The binder covers a largely helical surface of the F420-non-reducing hydrogenase iron-sulfur subunit D domain-containing protein from Thermodesulfobacterium, where aromatic and aliphatic side chains lie beside a cluster of charges. All structures and binding outcomes described here come from computation, not experiment.

Target sequence: MKGKTLMFVCRELGSEEEMKDREDIVLKTLDCAGDLTVFEVLKALEEGFQQVFVVGCKKGTCKSRIGNLRAEKRMATVRRYLGKWAEGYRLEMVYLNKEKGQTLLDQILKA

Starting binder, a nanobody of 113 residues: DVQLQASGGGSVQAGGSLRLSCVASQNISRFLFLGWYRQVPGSQRERVALIINDYTDYAGSVEGRFTISRDNAKNSIYLQMNNLKPEDSAVYYCRASSRGAYWGQGTQVTVSS

Numbering is sequential along each chain and follows no antibody scheme. At the outset, the target's Glu46 forms salt bridges with the binder's Arg47 (framework) and Arg95 (CDR3), and a hydrogen bond with framework Tyr37. From CDR1, Leu32 rests against target Leu82, Trp85 and Tyr89, while CDR2 spreads over target Phe39, Leu42, Lys43 and Tyr81. Each variant is made from, and compared with, the best design so far, called the template.

## Variant 1: Asn53Met

Asn53Met, in CDR2, is predicted to be damaging. Asparagine hydrogen-bonds to the target backbone at Tyr81 and Leu82, whereas methionine, which has no side-chain donor, lies against target Trp85. Binder Tyr55 gains contact with target Phe39, and binder Arg99 bonds to the backbone of target Gly88, but these additions apparently fail to compensate. Asn53 stays.

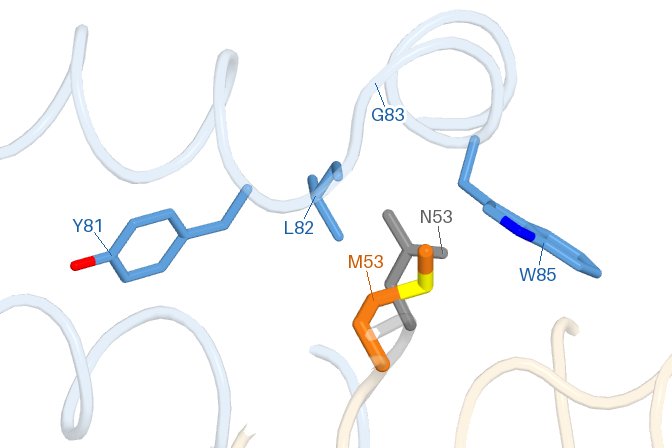
Asn53Met beside target Tyr81, Leu82, Gly83 and Trp85, with the old side chain gray, the new one orange and target residues blue. Dashes in these pictures mark polar contacts in a single prediction; the discussion ignores those that don't recur across predictions.

## Variant 2: Leu32Tyr

The CDR1 mutation Leu32Tyr brings a large predicted loss and is discarded. Leucine nestles among target Leu82, Trp85 and Tyr89; with tyrosine, the binder cannot be placed reliably. This hydrophobic patch may lack room for a larger, rigid side chain with a polar tip.

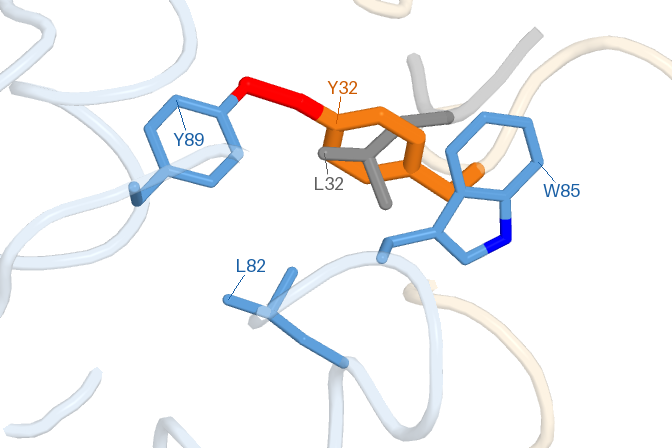
Leu32Tyr with target Leu82, Trp85 and Tyr89.

## Variant 3: Arg30Tyr

Arg30Tyr, also in CDR1, is predicted to be tolerated, without benefit. Both side chains only graze target Trp85, so the new ring finds no substantial aromatic contact. The template is unchanged.

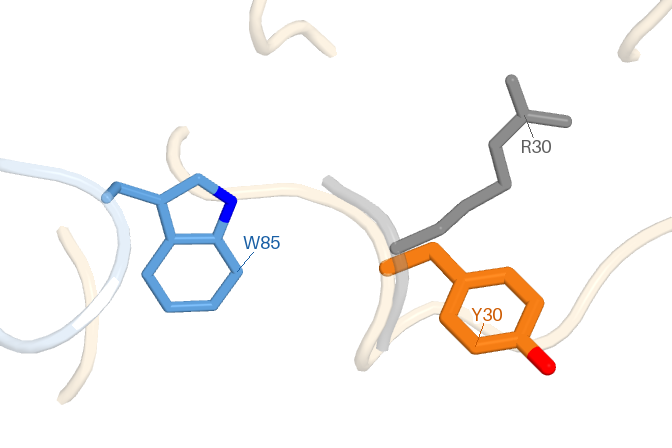
Arg30Tyr near target Trp85.

## Variant 4: Arg95Asn

With Arg95Asn in CDR3, the nanobody is expected to be a much weaker binder. Arginine pairs with target Glu46, a salt bridge that the short, neutral asparagine cannot make. Its loss is the likely cause, although the variant yields no trustworthy model of the complex to inspect. Arg95 is retained.

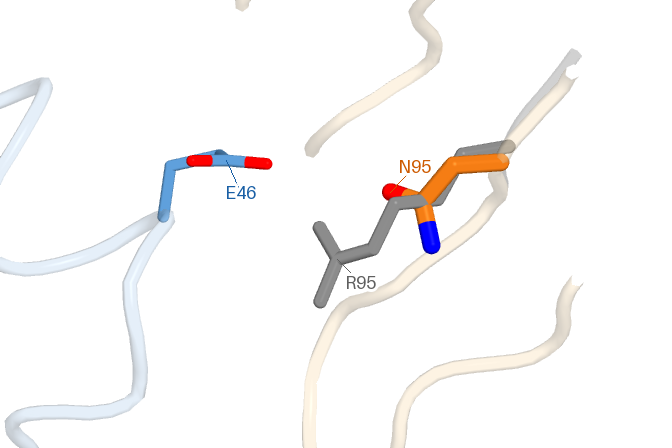
Arg95Asn with target Glu46.

## Variant 5: Arg30Trp

Arg30Trp leaves the modelled interface about as good as before and is not adopted. Despite its broad ring system, tryptophan makes only the marginal contact with target Trp85 that arginine does.

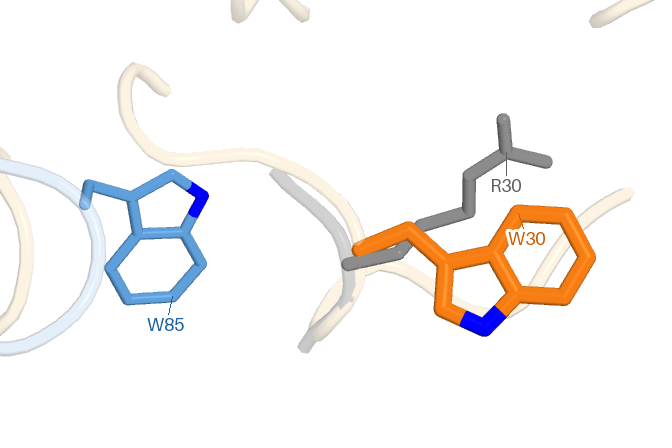
Arg30Trp beside target Trp85.

## Variant 6: Ser29Gly

Ser29Gly, in CDR1, is expected neither to help nor to hurt. Serine and glycine both scarcely reach target Trp85, suggesting that the hydroxyl contributes little. The template keeps serine.

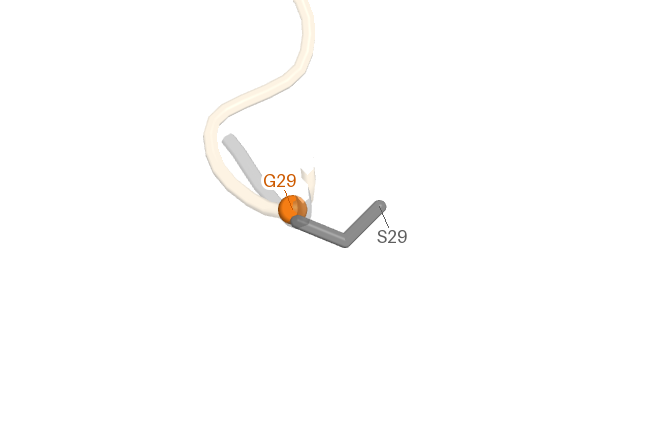
Ser29Gly, with no target residue close enough to be drawn.

## Variant 7: Arg30Val

Arg30Val produces no appreciable predicted change and is set aside. The small, branched valine remains at the fringe of target Trp85, so neither the length nor the charge of arginine seems necessary.

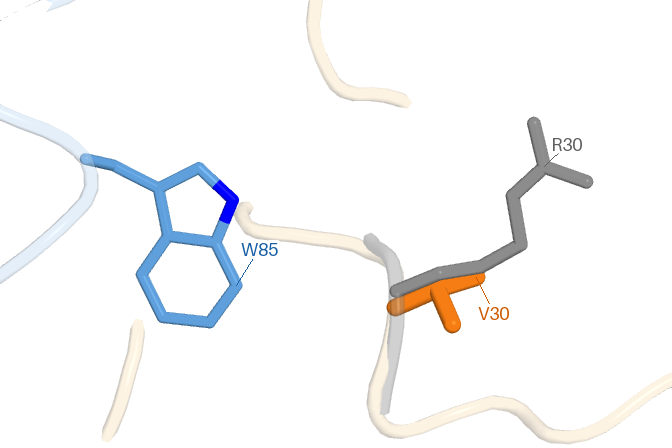
Arg30Val near target Trp85.

## Variant 8: Asp57Phe

With Asp57Phe in CDR2, the modelled interface improves. Aspartate contacts target Phe39 and forms a salt bridge with Lys43. Phenylalanine gives up that bridge but settles against target Phe39, Leu42 and Tyr81, and binder Leu50 now meets Phe39 too. Covering this nonpolar surface is plausibly worth more than the ion pair, whose partners can also be satisfied by water. This variant becomes the template.

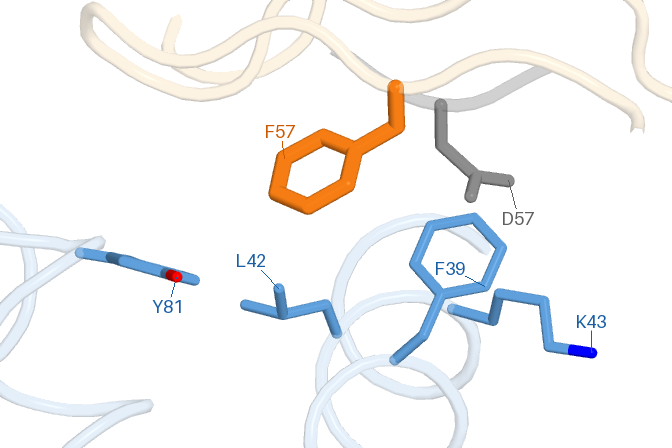
Asp57Phe with target Phe39, Leu42, Lys43 and Tyr81.

## Variant 9: Ile52Ala

Ile52Ala, in the same loop, is predicted to be advantageous. Alanine preserves the contact with target Leu42, while binder Phe57 extends to target Val38 and binder Arg47 to target Phe39. Removing bulk may let neighbouring side chains sit closer to the target. The new template carries both Ala52 and Phe57.

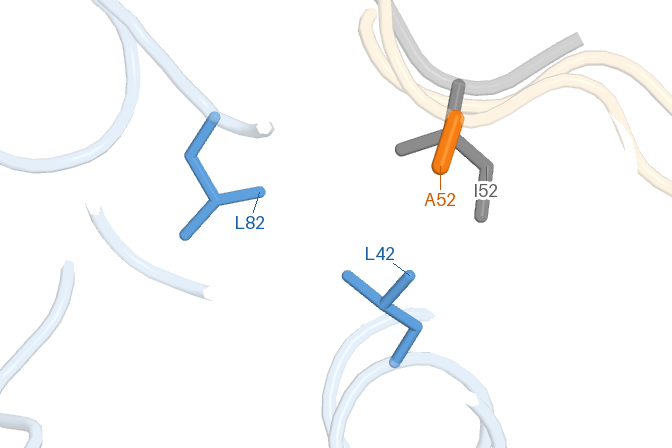
Ile52Ala beside target Leu42 and Leu82.

## Variant 10: Arg95Gly

Arg95Gly is expected to hurt severely and is rejected. In the current template, arginine lies against target Glu46, pairs with its carboxylate and hydrogen-bonds to its backbone. Glycine holds no consistent target contact, and binder Asn53 loses the contact it now has with target Trp85. Together with Arg95Asn, this points to a need for a long, positive side chain.

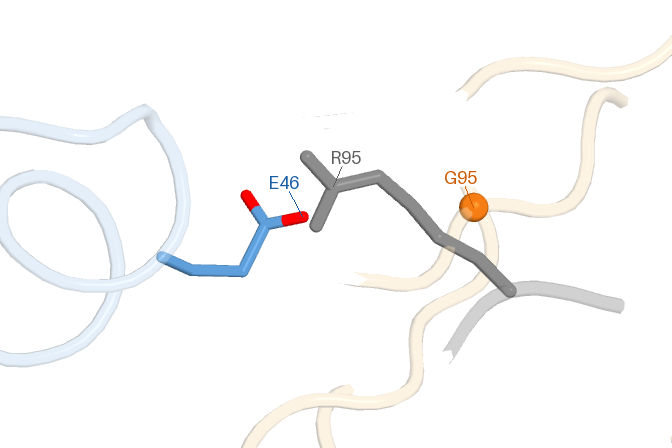
Arg95Gly with target Glu46.

## Variant 11: Ala52His

The modelled interface deteriorates sharply with Ala52His, so alanine remains. Alanine sits against target Leu42, whereas histidine leaves the binding arrangement unresolved. Crowding would explain both this result and the preference for alanine over isoleucine, though the ring's polarity may also count.

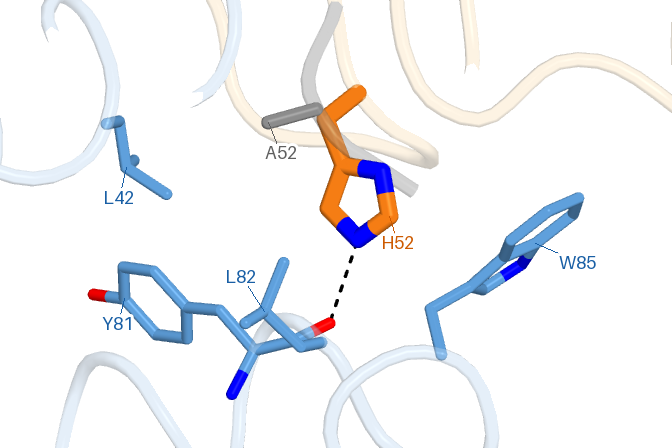
Ala52His with target Leu42, Tyr81, Leu82 and Trp85.

## Variant 12: Tyr55Asp

Tyr55Asp, in CDR2, is predicted to be highly damaging and is dropped. Aspartate still touches target Tyr81, but a small carboxylate is probably a poor substitute for an aromatic ring there. Binder Asn53 and Phe57 also part from target Trp85 and Val38, respectively. A new contact between binder Arg47 and target Glu46 appears insufficient to offset these changes.

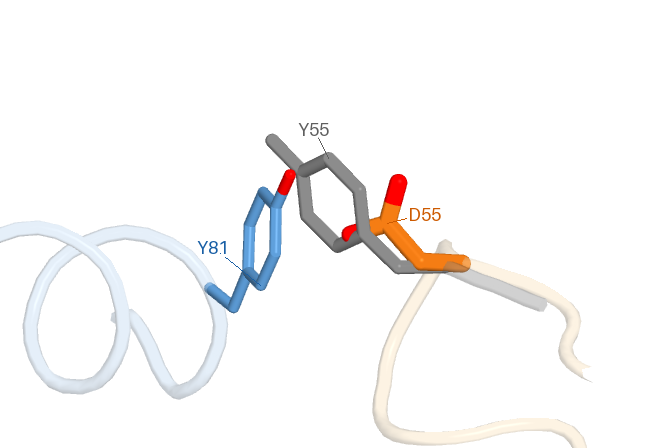
Tyr55Asp beside target Tyr81.

## Variant 13: Ser98Arg

Ser98Arg, in CDR3, gives neither a predicted gain nor a loss, and is not carried forward. Serine only brushes target Tyr89, whereas arginine leans on Trp85 and uses its own backbone to hydrogen-bond to Tyr89. The contacts do not explain why these additions bring no benefit.

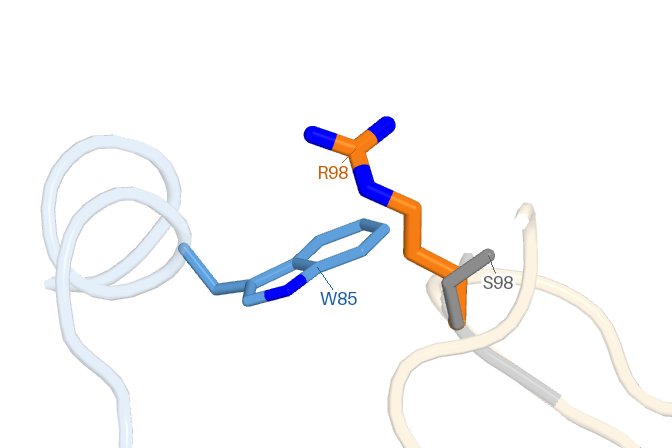
Ser98Arg near target Trp85.

## Variant 14: Phe57Asp

Phe57Asp, which restores the starting residue alongside Ala52, causes a large predicted loss. Of target Val38, Phe39, Leu42 and Tyr81, aspartate retains only Phe39, and its original bridge to Lys43 does not return. Binder Ala52 loses target Leu42, while binder Arg47 loses its packing against target Lys43 and its salt bridge to Glu47. New contacts from binder Tyr55 to target Leu42, and from the binder's Ser98 backbone to target Tyr89, do not rescue the variant. The benefit of Ala52 may therefore depend on the nearby ring, and Phe57 stays.

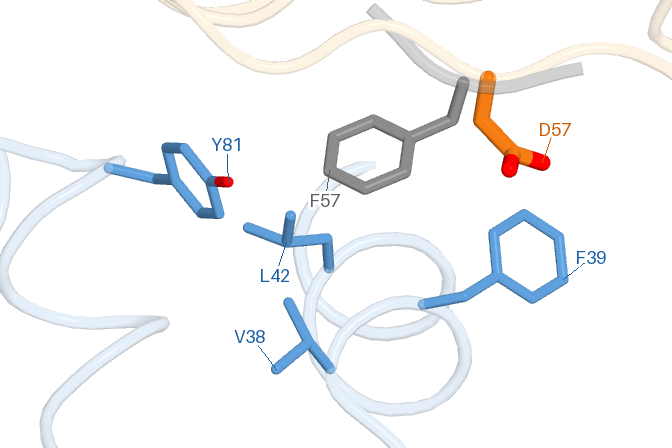
Phe57Asp with target Val38, Phe39, Leu42 and Tyr81.

## Variant 15: Ser29Thr

Ser29Thr is predicted to be tolerated but leaves the template as it is. With an extra methyl group, the residue still only skims target Trp85, consistent with the indifference to glycine here.

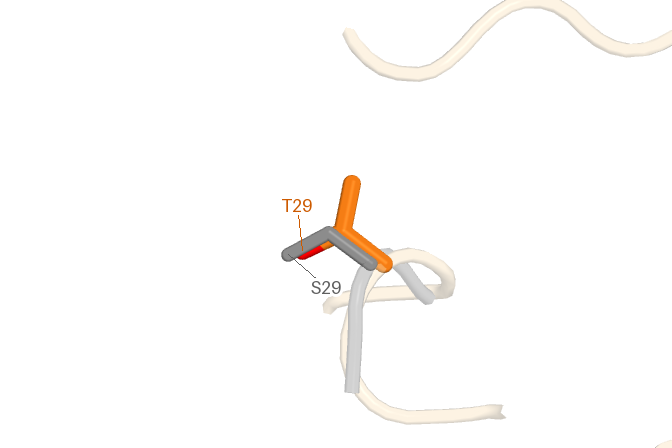
Ser29Thr, with no target residue near enough to show.

## Variant 16: Arg30Ser

The Arg30Ser variant is expected to bind about as well as the template, which keeps arginine. Serine, like every other residue tried here, has minimal contact with target Trp85, suggesting a peripheral position.

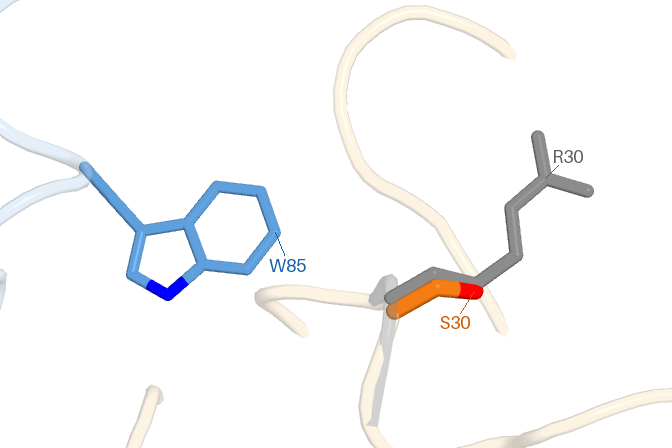
Arg30Ser beside target Trp85.

## Variant 17: Ser97Thr

Ser97Thr, in CDR3, is predicted to be neutral and is not retained. Both residues hardly engage target Glu46. Mere proximity to that glutamate does not seem to make a position sensitive, at least to so conservative a mutation.

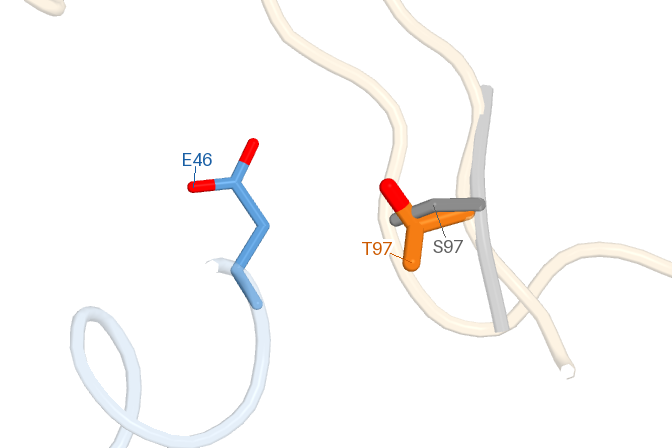
Ser97Thr near target Glu46.

## Variant 18: Ser98Leu

With Ser98Leu, the modelled interface neither improves nor deteriorates, and serine stays. Where serine has a glancing contact with target Tyr89, leucine rests on Trp85. As with arginine, reaching that ring from this position seems to add little.

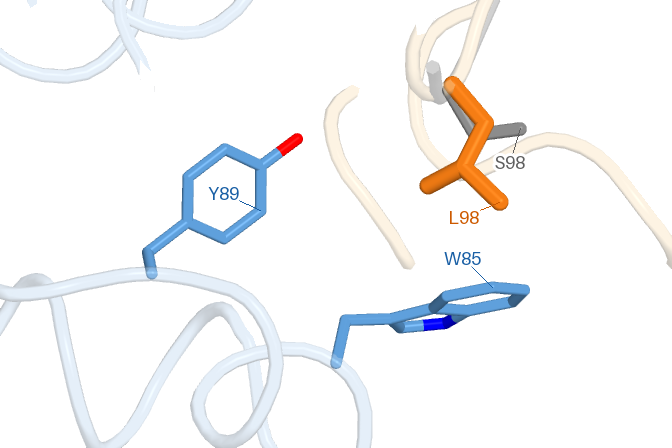
Ser98Leu with target Trp85 and Tyr89.

## The resulting design

The best design combines Asp57Phe and Ile52Ala. It is expected to be a much stronger binder than the starting nanobody, although its interface is predicted with only moderate confidence.

Final sequence: DVQLQASGGGSVQAGGSLRLSCVASQNISRFLFLGWYRQVPGSQRERVALIANDYTFYAGSVEGRFTISRDNAKNSIYLQMNNLKPEDSAVYYCRASSRGAYWGQGTQVTVSS

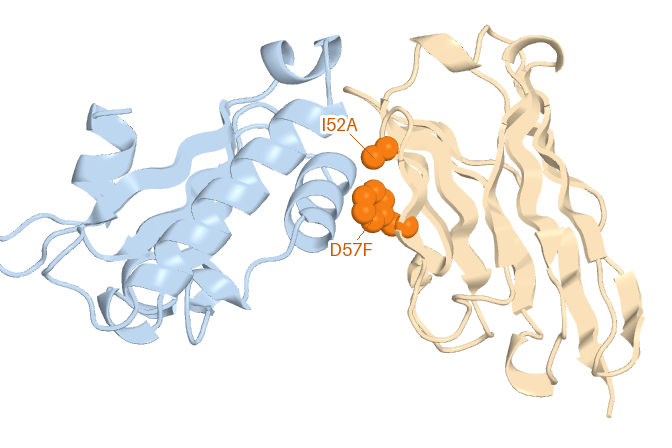
The final complex, with the target pale blue, the binder pale orange and the side chains introduced by Ile52Ala and Asp57Phe as orange spheres.

The predictions favor a binder that answers the target's charged and hydrophobic patches separately. Target Glu46 calls for a long, positive side chain at binder position 95, accompanied in the models by Tyr37 and Arg47, neither of which is varied here. The target surface formed by Val38, Phe39, Leu42 and Tyr81 is best served by phenylalanine at binder position 57, a small alanine at 52 and an aromatic tyrosine at 55. Binder Asn53 supplies a hydrogen bond to the target backbone, and Leu32 offers a moderately sized hydrophobic group to target Leu82, Trp85 and Tyr89.

Binder positions 29, 30, 97 and 98 accept the mutations tried without predicted gain. The models argue against bulky rings at 32 and 52, aspartate at 55 and 57, removing the hydrogen-bond donor at 53, and short, neutral replacements for Arg95.